The site on this YjfA family protein from Bacillales poses a mixed chemical problem: its strands set hydrophobic side chains among charged ones, and the adjoining loops are polar and rich in acids. A binder has to cover the greasy surface while giving the polar groups something in return for the water they lose.

Target sequence: MSSIIVTFGLWNNQVYAESHSYDGKSPYYNGCANSAVTKDKKWIDSVSYVELKFSTTCKTAWAKVTITQPAIYNHEADARIVRETDGKAYTCDSPEGNGVVNKGQTSCYTPMVYDFDPRRAQAQGIHAIPNSDAYNKAVTIWY

Starting nanobody (VHH): DVQLQASGGGSVQAGGSLRLSCVASQNIDYIFFQGWYRQVPGSQRERVALISHGGADFAGSVEGRFTISRDNAKNSIYLQMNNLKPEDSAVYYCRALYDGNYWGQGTQVTVSS

Here is the predicted structure of the unmutated complex.
Amino acid sequence: MSSIIVTFGLWNNQVYAESHSYDGKSPYYNGCANSAVTKDKKWIDSVSYVELKFSTTCKTAWAKVTITQPAIYNHEADARIVRETDGKAYTCDSPEGNGVVNKGQTSCYTPMVYDFDPRRAQAQGIHAIPNSDAYNKAVTIWY
Amino acid sequence: DVQLQASGGGSVQAGGSLRLSCVASQNIDYIFFQGWYRQVPGSQRERVALISHGGADFAGSVEGRFTISRDNAKNSIYLQMNNLKPEDSAVYYCRALYDGNYWGQGTQVTVSS
């Protein structure tokens, strides 16, 4: 006769875990970036890397890609953040990101996903291969 | 996995127009980019157009004649090809860069003098 308690617990966790008002906001929204830490960093190639950023106050994650020299191509690099629990994802080019890495730029960031437990997020980064239509890619851990 | 289906190819006289369609099996708002490539037998595949949230980019040989658009409700992108030339004859492929590199089956475009 106690199955009701178990049902309430499961429903509450699922409802509150799937979406949040911080989803899709700039990392600078509500001061979230002020407490940013890097949870993982992966080199995409010898001159570029992607970081999984996390706001400790907002409990949000986003991706940032950096190249060590100014881009020589438009769309040279991009980043993607993806949440494991529901697949919600954004790129630098999504609304509230700062745009893909175009010629002359060195970095871009995505909007945030809410990443409080039991959620996890992964950052992904791409960087153009010279004289090719191909891109190198790296992915971080899930945090 | 992303599945891509390209269509809209055909035969047309020089100066004519065609519109290619590419339908993706997933929401295209969550991918890095999508684009169109073309290949003439015996040659390397070349990029024609790229689209992302930040806009479109075109090969120099088609700039001003081709446009690319996106319809998120239909998970589709379109390549509008105007003022077609015999040099535009090729098999056209759509591409999506998501969690991997995905290609559609080609659609033939033939432009006759």

Numbering is sequential along each chain and follows no antibody scheme. All structures and binding outcomes here are computed predictions, not measurements.

In the starting model, the binder's CDR1 lies mainly on the target's strands, CDR2 meets the target loop around D93, and CDR3 reaches target R80, I126 and the stretch from D133 to K137. Each mutant is made from, and compared with, the reference, meaning the best design so far.

For H53E in CDR2, predicted affinity improves over the reference. The histidine lies against target D93 and S94, with a backbone hydrogen bond to D93. Glutamate keeps both neighbours but trades that bond for one to S94, plausibly because a carboxylate is a good acceptor. Binder W103 also comes to rest on target D133. The mutation is carried forward.

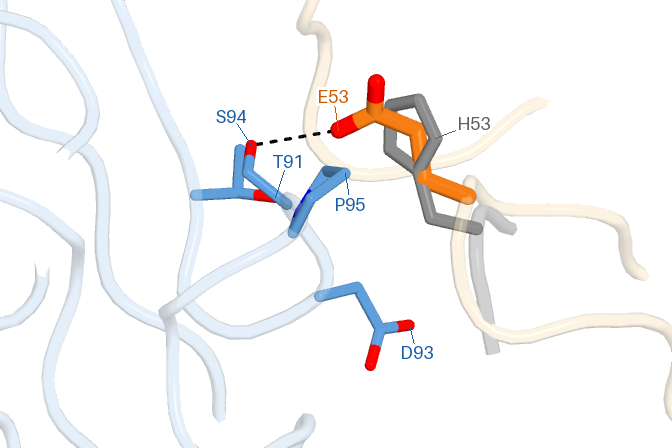
H53E beside target T91, D93, S94 and P95, with the old side chain gray, the new one orange and target residues blue. Each close-up shows one of several predicted models, with close polar atoms joined by dashes; the text counts only contacts that most of the models share.

The sequence containing F32V is predicted to bind far more loosely. This CDR1 phenylalanine spans target D78, A79, R80, Q124 and I126, and with valine the binder can no longer be placed reliably. The short, branched side chain probably cannot cover what the ring does. F32 stays.

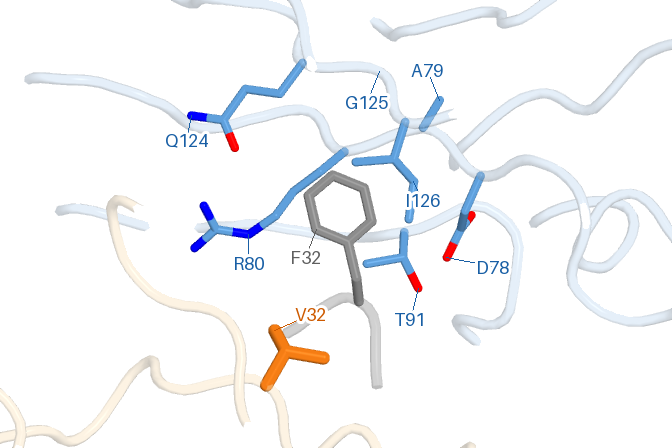
F32V laid onto the earlier design's pose, with target residues including D78, R80, Q124 and I126.

The G55T mutant is expected to bind more avidly than the reference. Glycine at this CDR2 position makes no lasting contact, whereas threonine sits against target D93 and hydrogen-bonds to it through both backbone and side chain. A hydroxyl suits a carboxylate, which likely explains the gain, although binder D57 also picks up a hydrogen bond to target N74. T55 joins the reference.

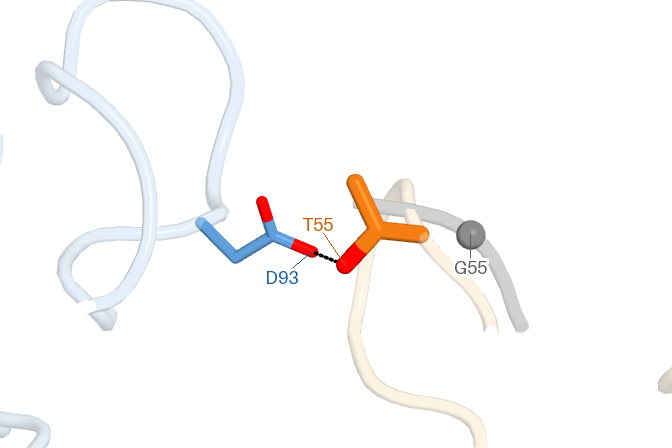
G55T beside target D93.

Introducing F33Y sharply lowers predicted binding. The CDR1 phenylalanine rests against target H75 and Y135, while the tyrosine mutant yields no trustworthy pose. Only a hydroxyl is added, so the space at the ring's tip may be too tight for it or lack a polar partner. F33 is retained.

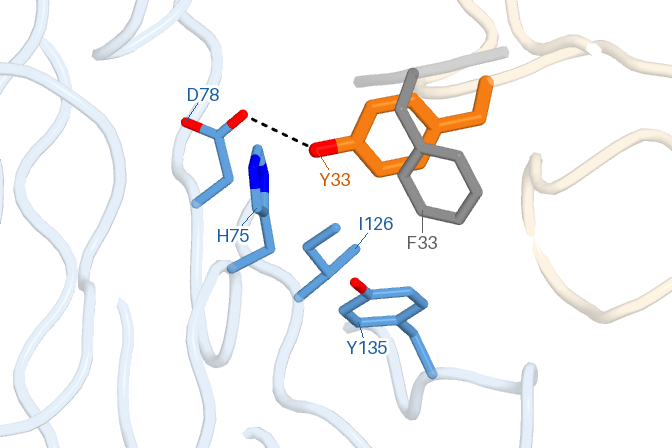
F33Y among target H75, D78, I126 and Y135.

For the binder carrying Y98V, modelled association is on par with the reference. The CDR3 tyrosine makes a backbone hydrogen bond to target K137, which valine merely grazes. The ring appears to contribute little, but with nothing gained, Y98 remains.

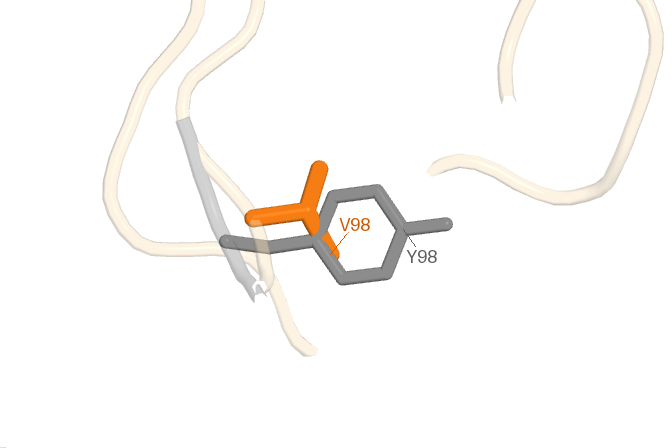
Y98V, with no target residue near enough to be drawn.

Against the target, the S52Q variant is predicted to perform far worse. The CDR2 serine tucks against target D93 and hydrogen-bonds to it; with glutamine, the binding geometry becomes uncertain. Glutamine can also donate hydrogen bonds, so its extra length is the likelier problem. The reference keeps S52.

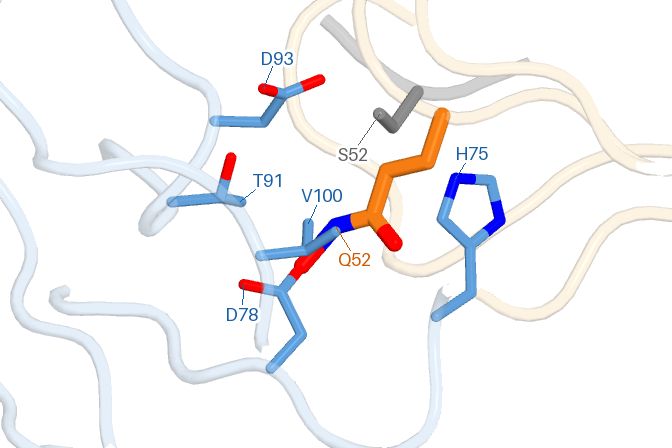
S52Q with target H75, D78, T91, D93 and V100.

For D57N, computed affinity declines from the reference. The CDR2 aspartate hydrogen-bonds to target N74, while asparagine finds no stable partner. The two are nearly the same size, which suggests that the charged carboxylate is the better acceptor here. The mutation is dropped.

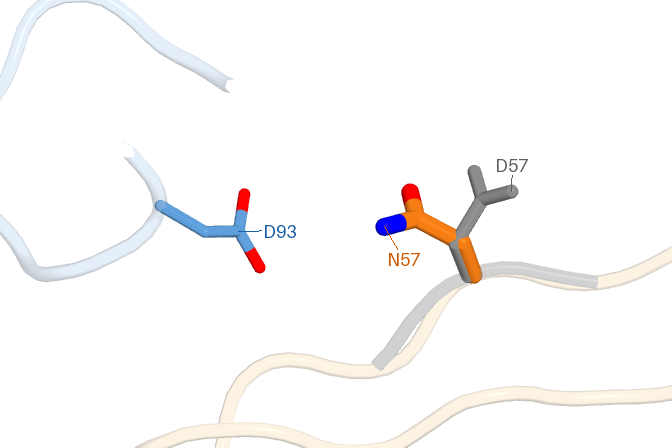
D57N with target D93, the old binder laid onto the new pose.

The sequence containing N101D binds more tightly in the prediction. Neither residue at this CDR3 position touches the target consistently, so the contacts do not explain the gain. D101 is carried forward.

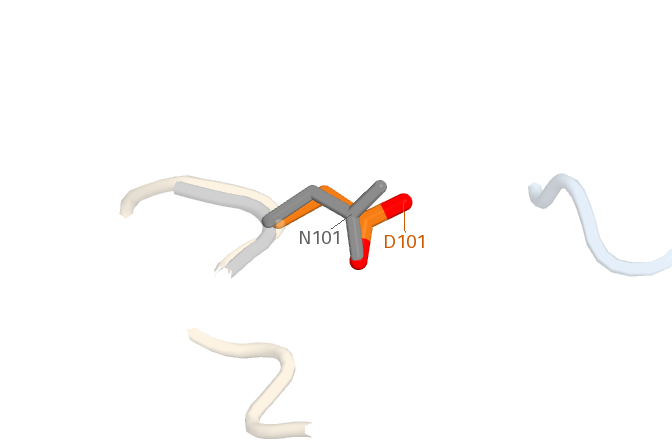
N101D, with no target residue close enough to appear.

The L50Q mutant is expected to bind far less avidly than the reference. Leucine in CDR2 leans on target H75, which glutamine only brushes. The effect spreads: binder S52 and T55 lose their packing against target D93, and binder D57 loses its bond to target N74. A nonpolar contact here may help seat the whole loop. L50 stays.

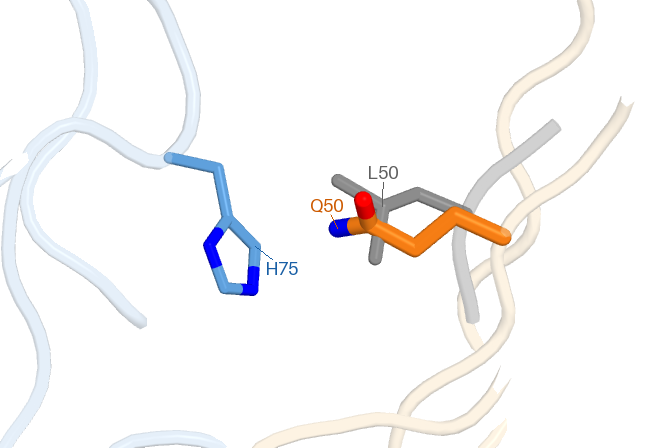
L50Q beside target H75.

Introducing S52E greatly lowers modelled binding. In the current reference, the serine hydrogen-bonds to target H75 as well as D93, and the glutamate mutant has no dependable pose. Repulsion from D93 is plausible, but neutral glutamine also fares badly, so the simpler inference is that this position needs a small hydroxyl side chain. S52 is again kept.

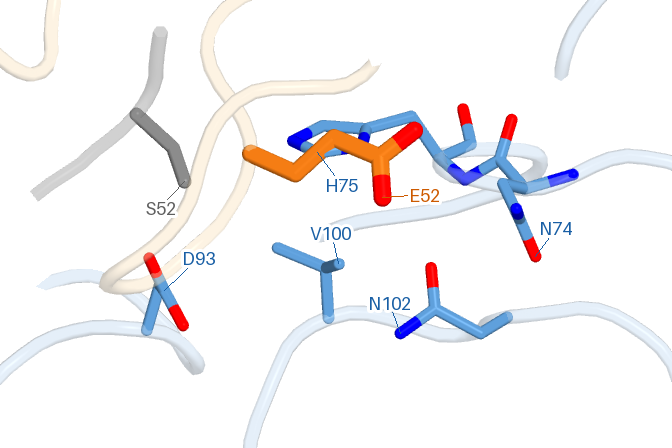
S52E laid onto the earlier design's pose, with target N74, H75, D93, V100 and N102.

For the binder carrying G54R, predicted association is favored over the reference. The CDR2 glycine scarcely reaches target D93. Arginine forms a salt bridge and a backbone hydrogen bond with it, bonds to the target main chain at D93, S94 and G97, and lies against D93 and P95. A long cation with several donors seems well matched to this acidic loop. Binder E53 also regains its hydrogen bond to target S94, and R54 enters the reference.

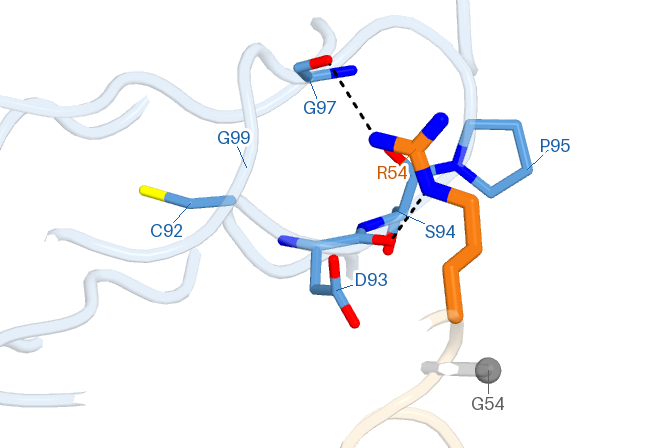
G54R with target C92, D93, S94, P95, G97 and G99.

Against the target, the Y30D variant is computed to perform on par with the reference. Both residues at this CDR1 position make a backbone hydrogen bond to target R80 and touch target A89, so the ring looks dispensable. Binder E53 loses its bond to target S94, and the mutation is not adopted.

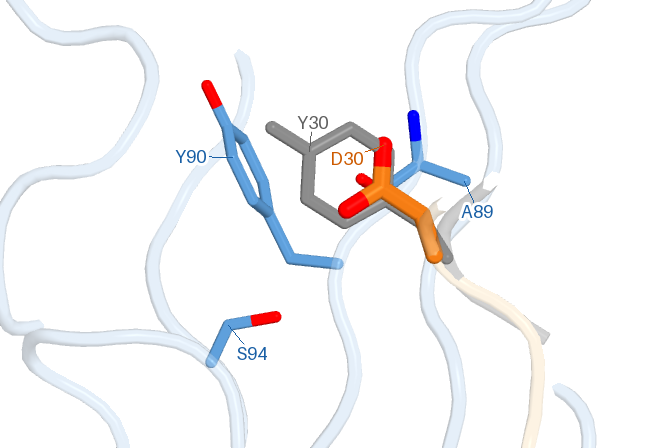
Y30D near target A89, Y90 and S94.

For Y98L, predicted affinity shows no real departure from the reference. Leucine gives up the contact that tyrosine now makes with target R80 but preserves the backbone hydrogen bond to target K137. As with valine, the aromatic ring appears to matter little. The reference is unchanged.

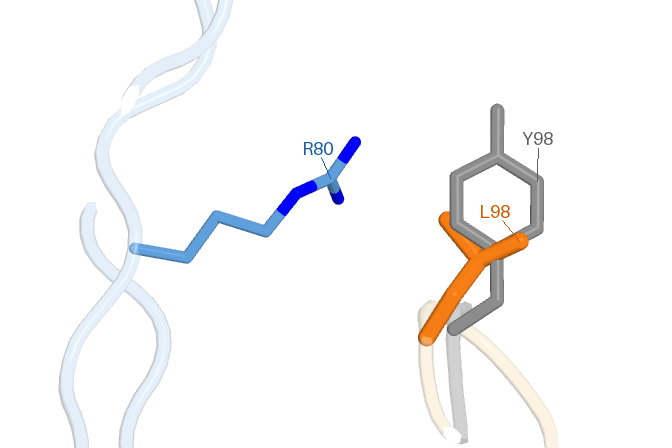
Y98L beside target R80.

The sequence containing Y30N is modelled to bind more tightly. Asparagine retains the tyrosine's backbone bond to target R80 and its contact with target A89, and adds a hydrogen bond to the A89 main chain. An amide can donate to a backbone carbonyl where aspartate cannot, which may be why the two mutants differ. Elsewhere, binder R47 gains a hydrogen bond to target Y135, while binder E53 loses its bond to target S94. N30 is adopted.

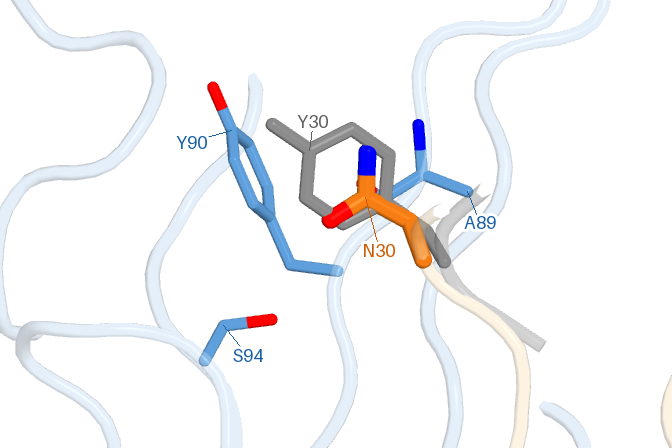
Y30N near target A89, Y90 and S94.

The D99I mutant is expected to bind much as the reference does. The CDR3 aspartate forms a salt bridge with target R80 and a hydrogen bond to target Q124. Isoleucine replaces these with packing against target Q124 and V139, keeping the backbone bond to K137. Binder F32 gains contact with target G125, but binder L97 loses target I126, and binder Y98 loses target R80 and K137. Gains and losses seem to cancel, and D99 stays.

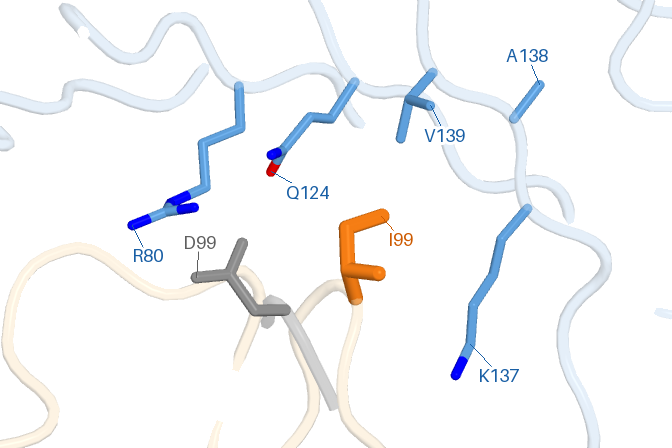
D99I with target R80, Q124, K137, A138 and V139.

The best design overall carries Y30N, H53E, G54R, G55T and N101D. It is predicted to bind far better than the starting nanobody, and its interface is modelled with confidence.

Final sequence: DVQLQASGGGSVQAGGSLRLSCVASQNIDNIFFQGWYRQVPGSQRERVALISERTADFAGSVEGRFTISRDNAKNSIYLQMNNLKPEDSAVYYCRALYDGDYWGQGTQVTVSS

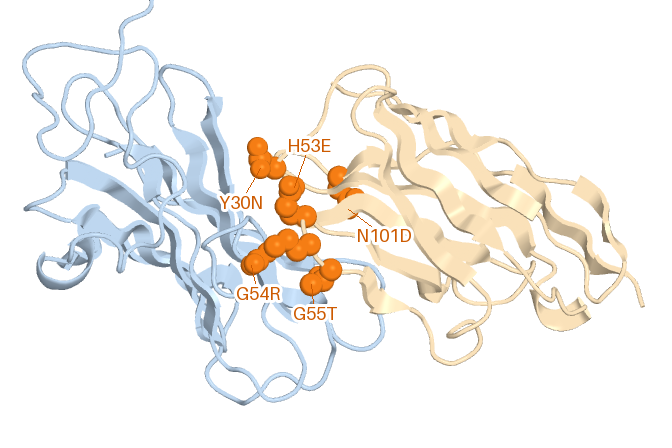
The whole final complex, with the target pale blue, the binder pale orange and the side chains that differ from the start as orange spheres.

The predictions favor a binder that brings nonpolar rings to the target's strands and hydrogen-bond donors to its acidic loop. On the strands, binder F32 covers the patch around target A79 and I126, while binder F33 and L97 meet target Y135. At binder position 30, an amide able to bond to the target backbone is preferred to a ring or an acid.

Around target D93, the favored CDR2 has a small hydroxyl at 52, glutamate at 53, arginine at 54 and threonine at 55. Flanking these, binder L50 rests on target H75 and the carboxylate of binder D57 engages target N74. Aspartate is also favored at binder position 101, for no evident reason. Binder Y37, R45, R95 and W103 surround target D133 in the model, though no mutant tests them.

Binder positions 98 and 99 tolerate the aliphatic replacements tried, without predicted benefit. What the predictions advise against is shrinking F32, adding a hydroxyl to F33, making L50 polar, lengthening S52 or neutralizing D57.